A tryptophan on one helix of Ribonuclease M5, a ribosomal RNA maturation enzyme from Bacillota, was the most distinctive residue of this site, with hydrophobic side chains from a 72-residue helical minibinder gathered around it. The structures and binding effects described here were all computed rather than measured, so they may be mistaken.

Target sequence: MKISEVIVVEGINDQKRISQAVDAETLSTSGTHVSKELLIFLKEVHKQRGIIVFTDPDSPGAMIRRKITEEIPDCKHASLSHKQARNSKKVGIEHASLEDIREALKEVVTFSKENVSSLLWSDFVDLNLTGYANSQQLRDVVCAHFKLPYCNGKTCFKYLNMLHLTKDDVMEALYETHR

Starting binder: MSDVEKEFEKVKKELLAEFEKMLKEFEKKGKMNYEEYVALSKHFQNLSIYLDEDETDKVIKKLNRVIIKIKQ

Predicted structure:
């Protein structure tokens, strides 16, 4: 069963750990700076499927949680205690047991039986958005049109799917710019 | 390693092995019908859930190379 909400975490290692525990889409803030572009994107993601803020149980994690909550007051939250989120030397969700992560998410998640993939990787290739010399240029057009945060190719694909955008939606955006 | 971690790694290994088999077969055939193209794409998307960023980049390079070569 897949989790419908996107789980917002602080870093890439948190994403890895959560993906080991549950079947869910994740998004990293990459630190405590939560840009306006990211907040605009998160608002739209929240409207489409909901978000769960799951940051480290420390001051940087609390800052991220506060910044997101200020803009998205009804976002969902999950957390771990310091004891749950550490090994012998470091603190972070990336160090928590998979069982503790599952338990923290249990009460807040919504499950879906279906894979909600609006855009296939084959569509992404067919639109020349990956694998071609001009792919980055085309991705820049798509990202500007849909107001996506700065992203590489695979992240662009992920963001488009987070917003449930279809091949037709993306194709229309490309044609409007190339008229 | 916990039971959850063992299951995660088992599924990851199985998906990766099947993906590599699919790519190898399509490279040998030199062609791919629409249904095969969609199936390969869906398989990649399922596999990517289990991959870290470096692993995903490597898989994407292989996938794109095969797809683009066959379409030419």
């Amino acid at each position: 069963m897949k989790i419908s909400e996107v789980i917002v975490v602080e870093g890439i290692n948190d994403q890895k750990r959560i993906s080991q525990a549950v079947d869910a889409e994740t998004l990293s803030t990459s630190g405590t700076h939560v840009s306006k572009e990211l907040l605009i994107f998160l608002k739209e993601v929240h409207k489409q499927r909901g978000i769960i803020v799951f940051t480290d149980p420390d001051s940087p994690g609390a800052m991220i949680r506060r910044k997101i909550t200020e803009e998205i007051p009804d976002c969902k939250h999950a957390s771990l205690s310091h004891k749950q989120a550490r090994n012998s030397k470091k603190v972070g969700i990336e160090h928590a047991s998979l069982e503790d992560i599952r338990e923290a998410l249990k009460e807040v998640v919504t499950f879906s039986k279906e894979n909600v993939s609006s855009l296939l990787w084959s569509d992404f290739v067919d639109l020349n958005l990956t694998g071609y010399a001009n792919s980055q240029q085309l991705r820049d057009v798509v990202c500007a049109h849909f107001k996506l945060p700065y992203c590489n190719g695979k992240t662009c694909f992920k963001y488009l799917n987070m917003l449930h955008l279809t091949k037709d939606d993306v194709m229309e955006a490309l044609y409007e710019t190339h008229r | 390693m916990s039971d959850v971690e063992k299951e995660f790694e088992k599924v990851k290994k199985e998906l990766l092995a099947e993906f590599e088999k699919m790519l190898k077969e399509f490279e040998k055939k030199g062609k791919m019908n629409y249904e095969e193209y969609v199936a390969l794409s869906k398989h990649f998307q399922n596999l990517s859930i289990y991959l870290d960023e470096d692993e995903t980049d490597k898989v994407i390079k292989k996938l794109n190379r095969v797809i683009i070569k066959i379409k030419q």

That tryptophan was the target's Trp121, met by the binder's Phe44 from helix 2 and Ile60, Leu63 and Asn64 from helix 3. Nearby, the target offered the charges of Asp126 and Lys154, while binder helix 1 reached its Arg17 and Gln20. Each variant was made from the running best, initially the starting design.

For the K71H variant, predicted binding deteriorated sharply. Lys71, in binder helix 3, had formed a salt bridge with the target's Asp126, and with histidine there the complex could not be modelled reliably. Histidine is shorter and mostly uncharged at neutral pH, so it probably could not replace that pairing.

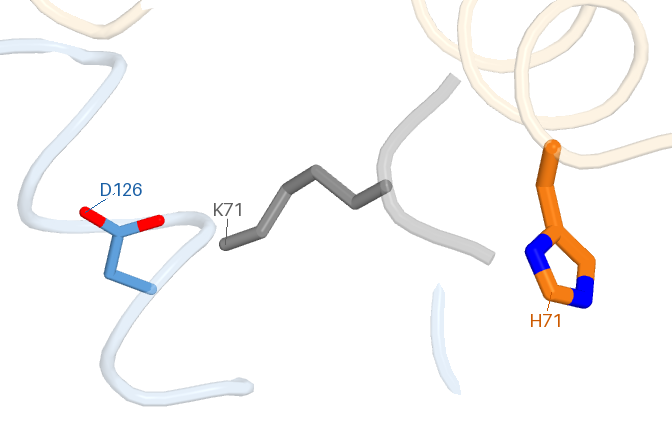
K71H laid onto the earlier design's pose near Asp126, with the old side chain in gray, the new one in orange and target residues in blue. Only one of the repeated predictions is pictured each time, with dashes for its possible hydrogen bonds; some don't hold up in repeat predictions, and the text doesn't count them.

The effect of N64H on target engagement was a large predicted reduction. Asn64, also in helix 3, had hydrogen-bonded to the target's Trp121 and Thr130 and rested against Gly131. The variant had no dependable placement, but a bulkier ring plausibly could not reproduce the small amide's geometry.

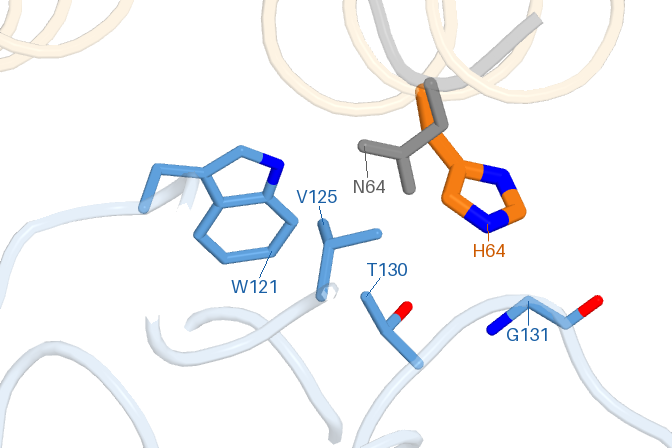
N64H beside the target's Trp121, Val125, Thr130 and Gly131.

Under K71Y, the computed affinity moved steeply downward. Tyrosine can donate a hydrogen bond, but it brings no positive charge to the target's Asp126. As with histidine, the binding mode became uncertain, which suggested that a polar ring was no substitute for lysine.

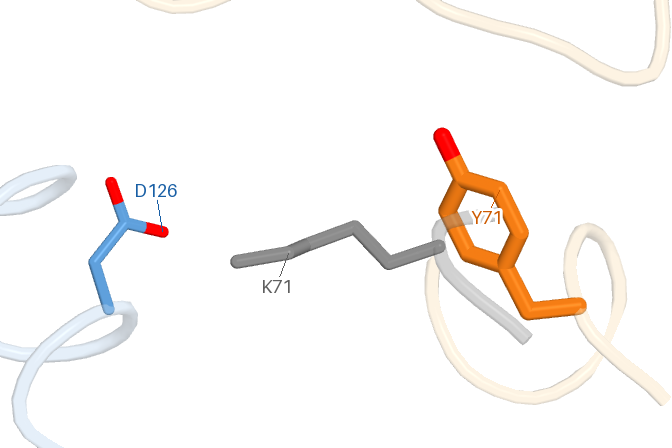
K71Y superimposed on the earlier design's pose, with the target's Asp126.

Carrying F44K, the modelled complex appeared far less stable than the running best. Phe44 in binder helix 2 had packed against the target's Trp121, and no convincing arrangement emerged without it. Lysine probably cost the interface an aromatic surface while placing a charge in hydrophobic surroundings.

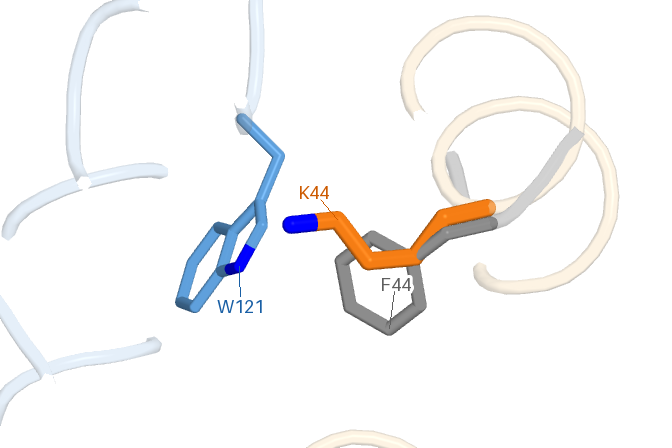
F44K overlaid on the earlier design's pose, next to the target's Trp121.

The predicted effect of I60Y on binding, judged against the running best, was a large reduction. Ile60 in binder helix 3 had lain against the target's Trp121 and Lys154. The variant's position was unresolved, so crowding is only an inference, but tyrosine may have been too large for that space.

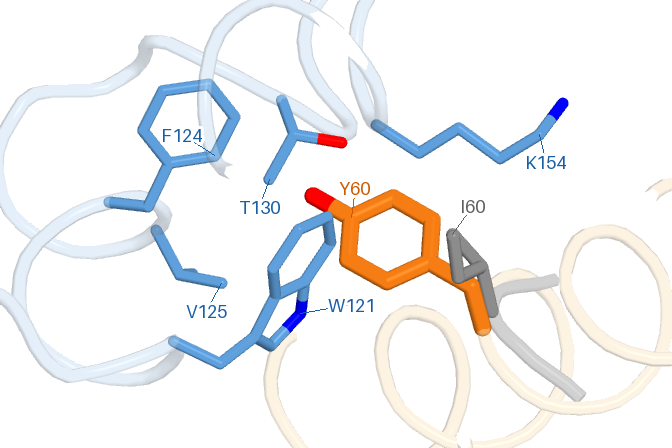
I60Y on the earlier design's pose, among the target's Trp121, Phe124, Val125, Thr130 and Lys154.

The E53M variant was dropped, as it was expected to bind much worse. Glu53, early in binder helix 3, had both packed against the target's Lys154 and formed a salt bridge with it. Methionine offers similar length without the charge, and the lack of a reliable model hinted that packing alone was insufficient.

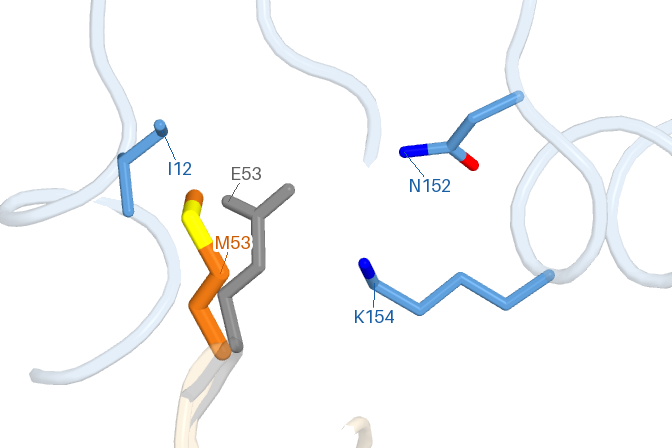
E53M placed on the earlier design's pose, with the target's Ile12, Asn152 and Lys154.

For the N64D variant, binding probably deteriorated, though less severely than with histidine. Aspartate nearly matches asparagine in shape, but it is charged and cannot donate a side-chain hydrogen bond. The binder's links to the target's Trp121 and Thr130 gave way to an uncertain pose. Together, the substitutions suggested that both size and a neutral amide mattered.

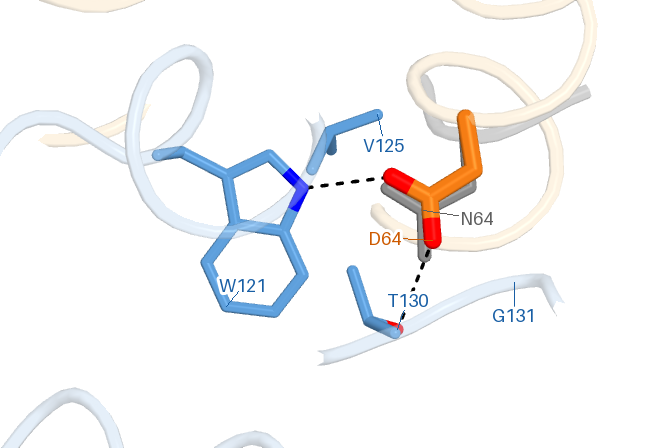
N64D with the target's Trp121, Val125, Thr130 and Gly131.

With K71P, predicted target engagement was greatly reduced relative to the running best, and again no trustworthy complex emerged. Proline may have disturbed the end of binder helix 3, but the simplest explanation was one shared with histidine and tyrosine: the positive partner for the target's Asp126 was gone.

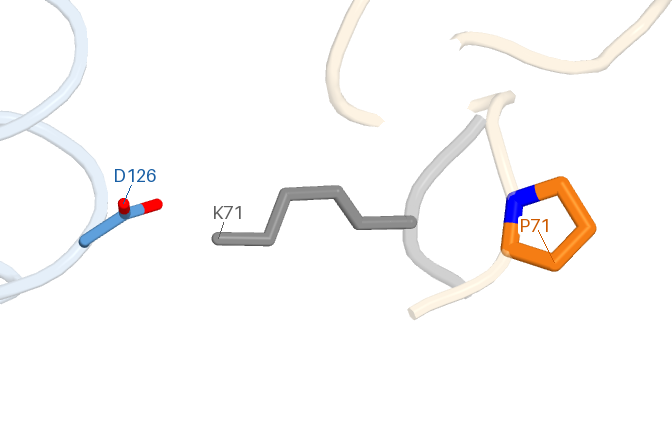
K71P laid over the earlier design's pose, near the target's Asp126.

Under E53D, the predicted affinity moved upward, and this variant became the running best. The binder's new Asp53 kept the salt bridge to the target's Lys154 while giving up glutamate's packing against it. Alongside the methionine result, that pointed to charge as the useful feature, although the contacts did not explain why the shorter acid did better.

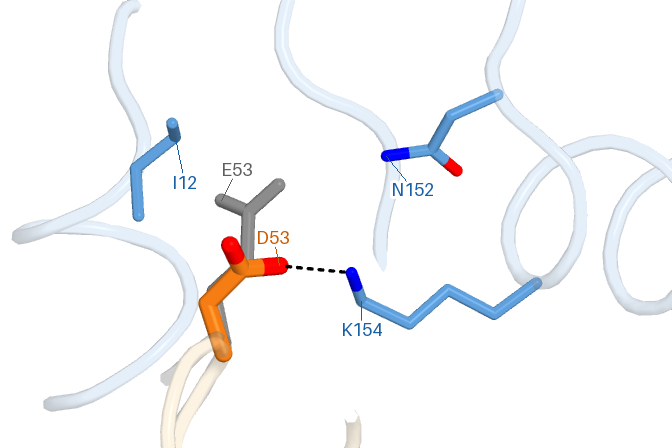
E53D near the target's Ile12, Asn152 and Lys154.

Carrying Y37S, the computed complex appeared far more stable than the running best. Tyr37 in binder helix 2 had packed against the target's Ser122 and Asp126, hydrogen-bonding to the backbone of the former and to the latter. Serine only grazed Leu120 and Ser122, and the binder shifted.

In helix 1, the binder's Glu7 gained a salt bridge with the target's Arg17, and Phe8 gained packing against Asn13 and Arg17. Meanwhile, the binder's Val4 left the target's Leu98, Lys42 left Leu120, and Ser41 lost its hydrogen bond to the Ser122 backbone. Despite its own contacts, the tyrosine may have propped the binder away from a better overall fit. Y37S joined E53D in the running best.

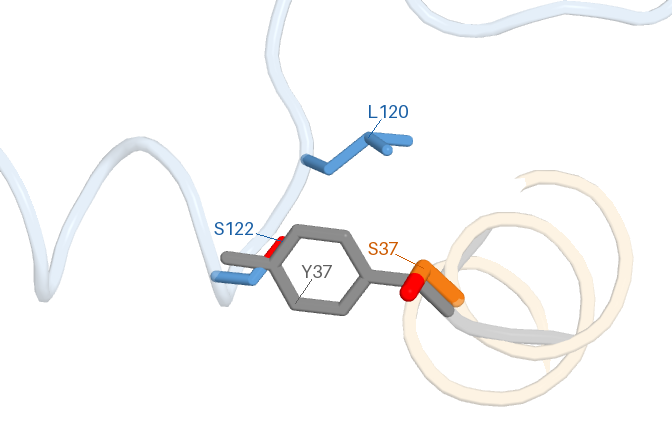
Y37S with the old binder laid onto the new pose, beside the target's Leu120 and Ser122.

Against this running best, the predicted effect of I49E on binding was a large reduction. Ile49 in binder helix 2 had packed against the target's Gln15 and Lys16, whereas glutamate formed a salt bridge with Lys158. The binder's Val4 and Ser48 picked up packing against the target's Arg17 and Lys154, respectively, but Phe8 came off Asn13 and Arg17, and Tyr50 came off Lys16. The new ion pair apparently could not repay the lost packing.

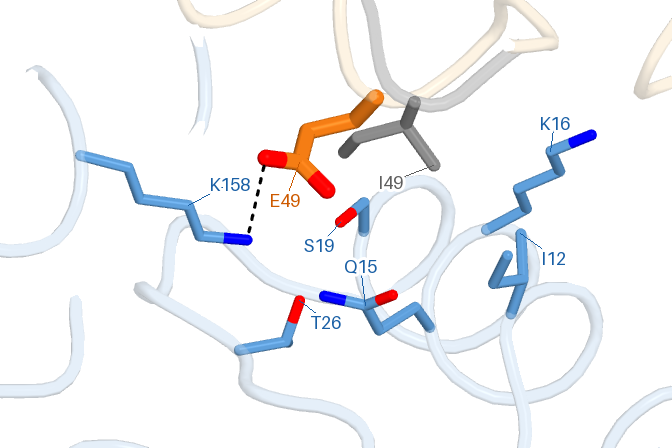
I49E among the target's Ile12, Gln15, Lys16, Ser19, Thr26 and Lys158.

The V4S variant brought no clear gain or loss in predicted binding and was not kept. Val4 in binder helix 1 had only brushed the target's Arg17, Glu94 and His95, while serine hydrogen-bonded to Glu94. At the edge of an interface, such a bond competes with water and may be worth little.

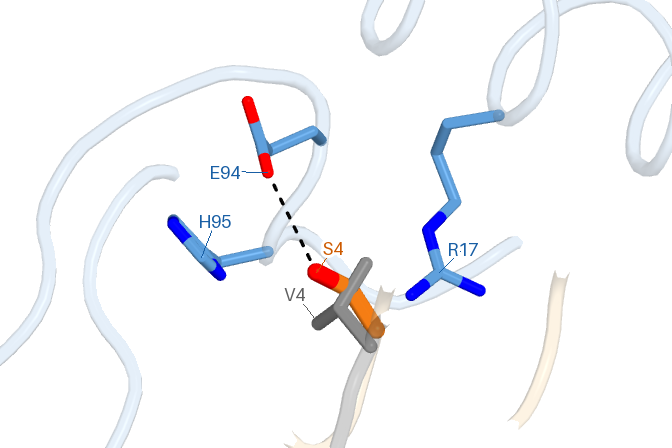
V4S beside the target's Arg17, Glu94 and His95.

For the S41I variant, modelled binding deteriorated greatly. Ser41 in binder helix 2 had touched the target's Leu120 and hydrogen-bonded to the Trp121 backbone. Isoleucine packed against Trp121 and Phe157 instead, but the binder's Val38, Gln45 and Thr56 lost their respective contacts with the target's Leu120, Phe157 and Lys154. The branched side chain probably displaced its neighbors as well as removing a useful hydroxyl.

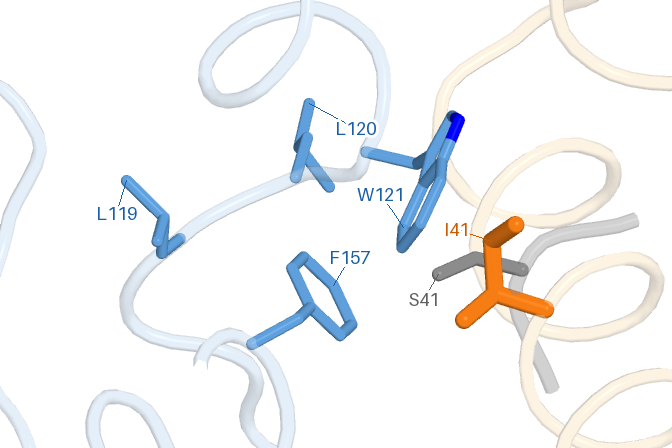
S41I with the target's Leu119, Leu120, Trp121 and Phe157.

With Q45F, computed target engagement was reduced relative to the running best. Gln45 in binder helix 2 had packed against the target's Phe157, which might seem to invite an aromatic partner. The new ring settled against Lys158 instead, perhaps because it could not fit where the flexible glutamine had.

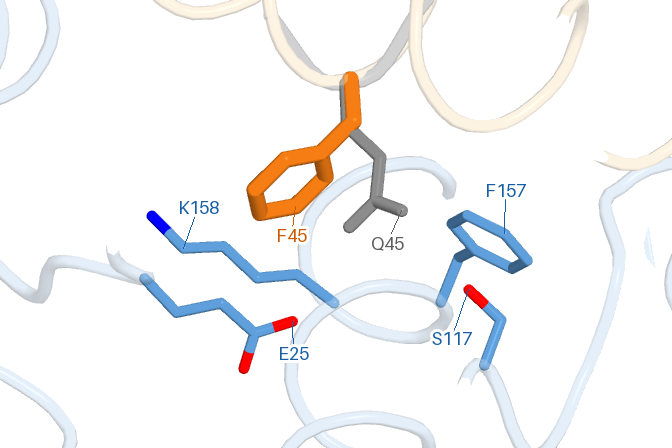
Q45F near the target's Glu25, Ser117, Phe157 and Lys158.

Under Y50F, the expected affinity hardly moved, and the running best stayed in place. Both rings at this position in binder helix 2 packed against the target's Lys16, so the tyrosine hydroxyl seemed to contribute little.

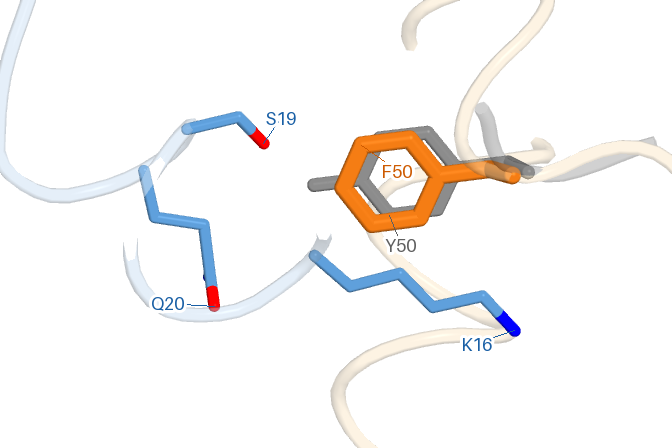
Y50F beside the target's Lys16, Ser19 and Gln20.

Carrying I49V, the predicted complex appeared about as stable as the running best, and the change was not adopted. Valine preserved the packing against the target's Gln15 and Lys16, and the binder's Ser48 gained contact with Lys154. Set beside the glutamate result, this suggested that nonpolar character mattered more than exact size.

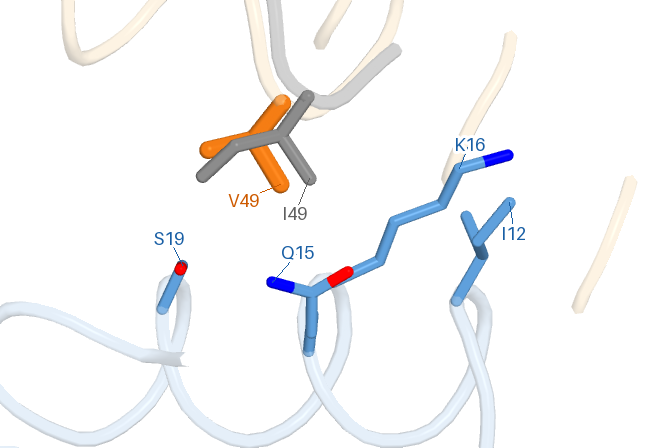
I49V with the target's Ile12, Gln15, Lys16 and Ser19.

The best design overall carried E53D and Y37S. It was predicted to bind far better than the start, with a confidently modelled interface.

Final binder: MSDVEKEFEKVKKELLAEFEKMLKEFEKKGKMNYEESVALSKHFQNLSIYLDDDETDKVIKKLNRVIIKIKQ

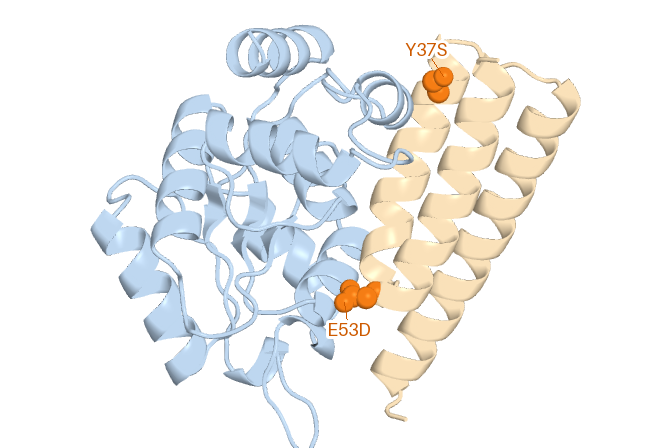
The whole final complex, with the target in pale blue, the binder in pale orange and the side chains that differ from the start as orange spheres.

For this target, the predictions favored a close hydrophobic fit around its Trp121, supplied by the binder's Phe44, Ile60, Leu63 and Ile67. They also favored specific polar partners: the neutral amide of Asn64 for the target's Trp121 and Thr130, the charge of Lys71 for Asp126, and the small hydroxyl of Ser41 for the Trp121 backbone. Binder position 53 did best with aspartate, although its salt bridge to the target's Lys154 was no longer evident in the final model.

At binder position 37, serine was preferred to tyrosine, apparently letting Glu7 and Phe8 settle against the target helix bearing Arg17. That same helix suited a branched nonpolar residue at binder position 49 and either aromatic ring tried at 50, while position 4 accepted valine or serine. The predictions argued against a charge at binder positions 44, 49 or 64, against removing the charge at 53 or 71, and against the bulkier side chains tried at 41, 45, 60 and 64.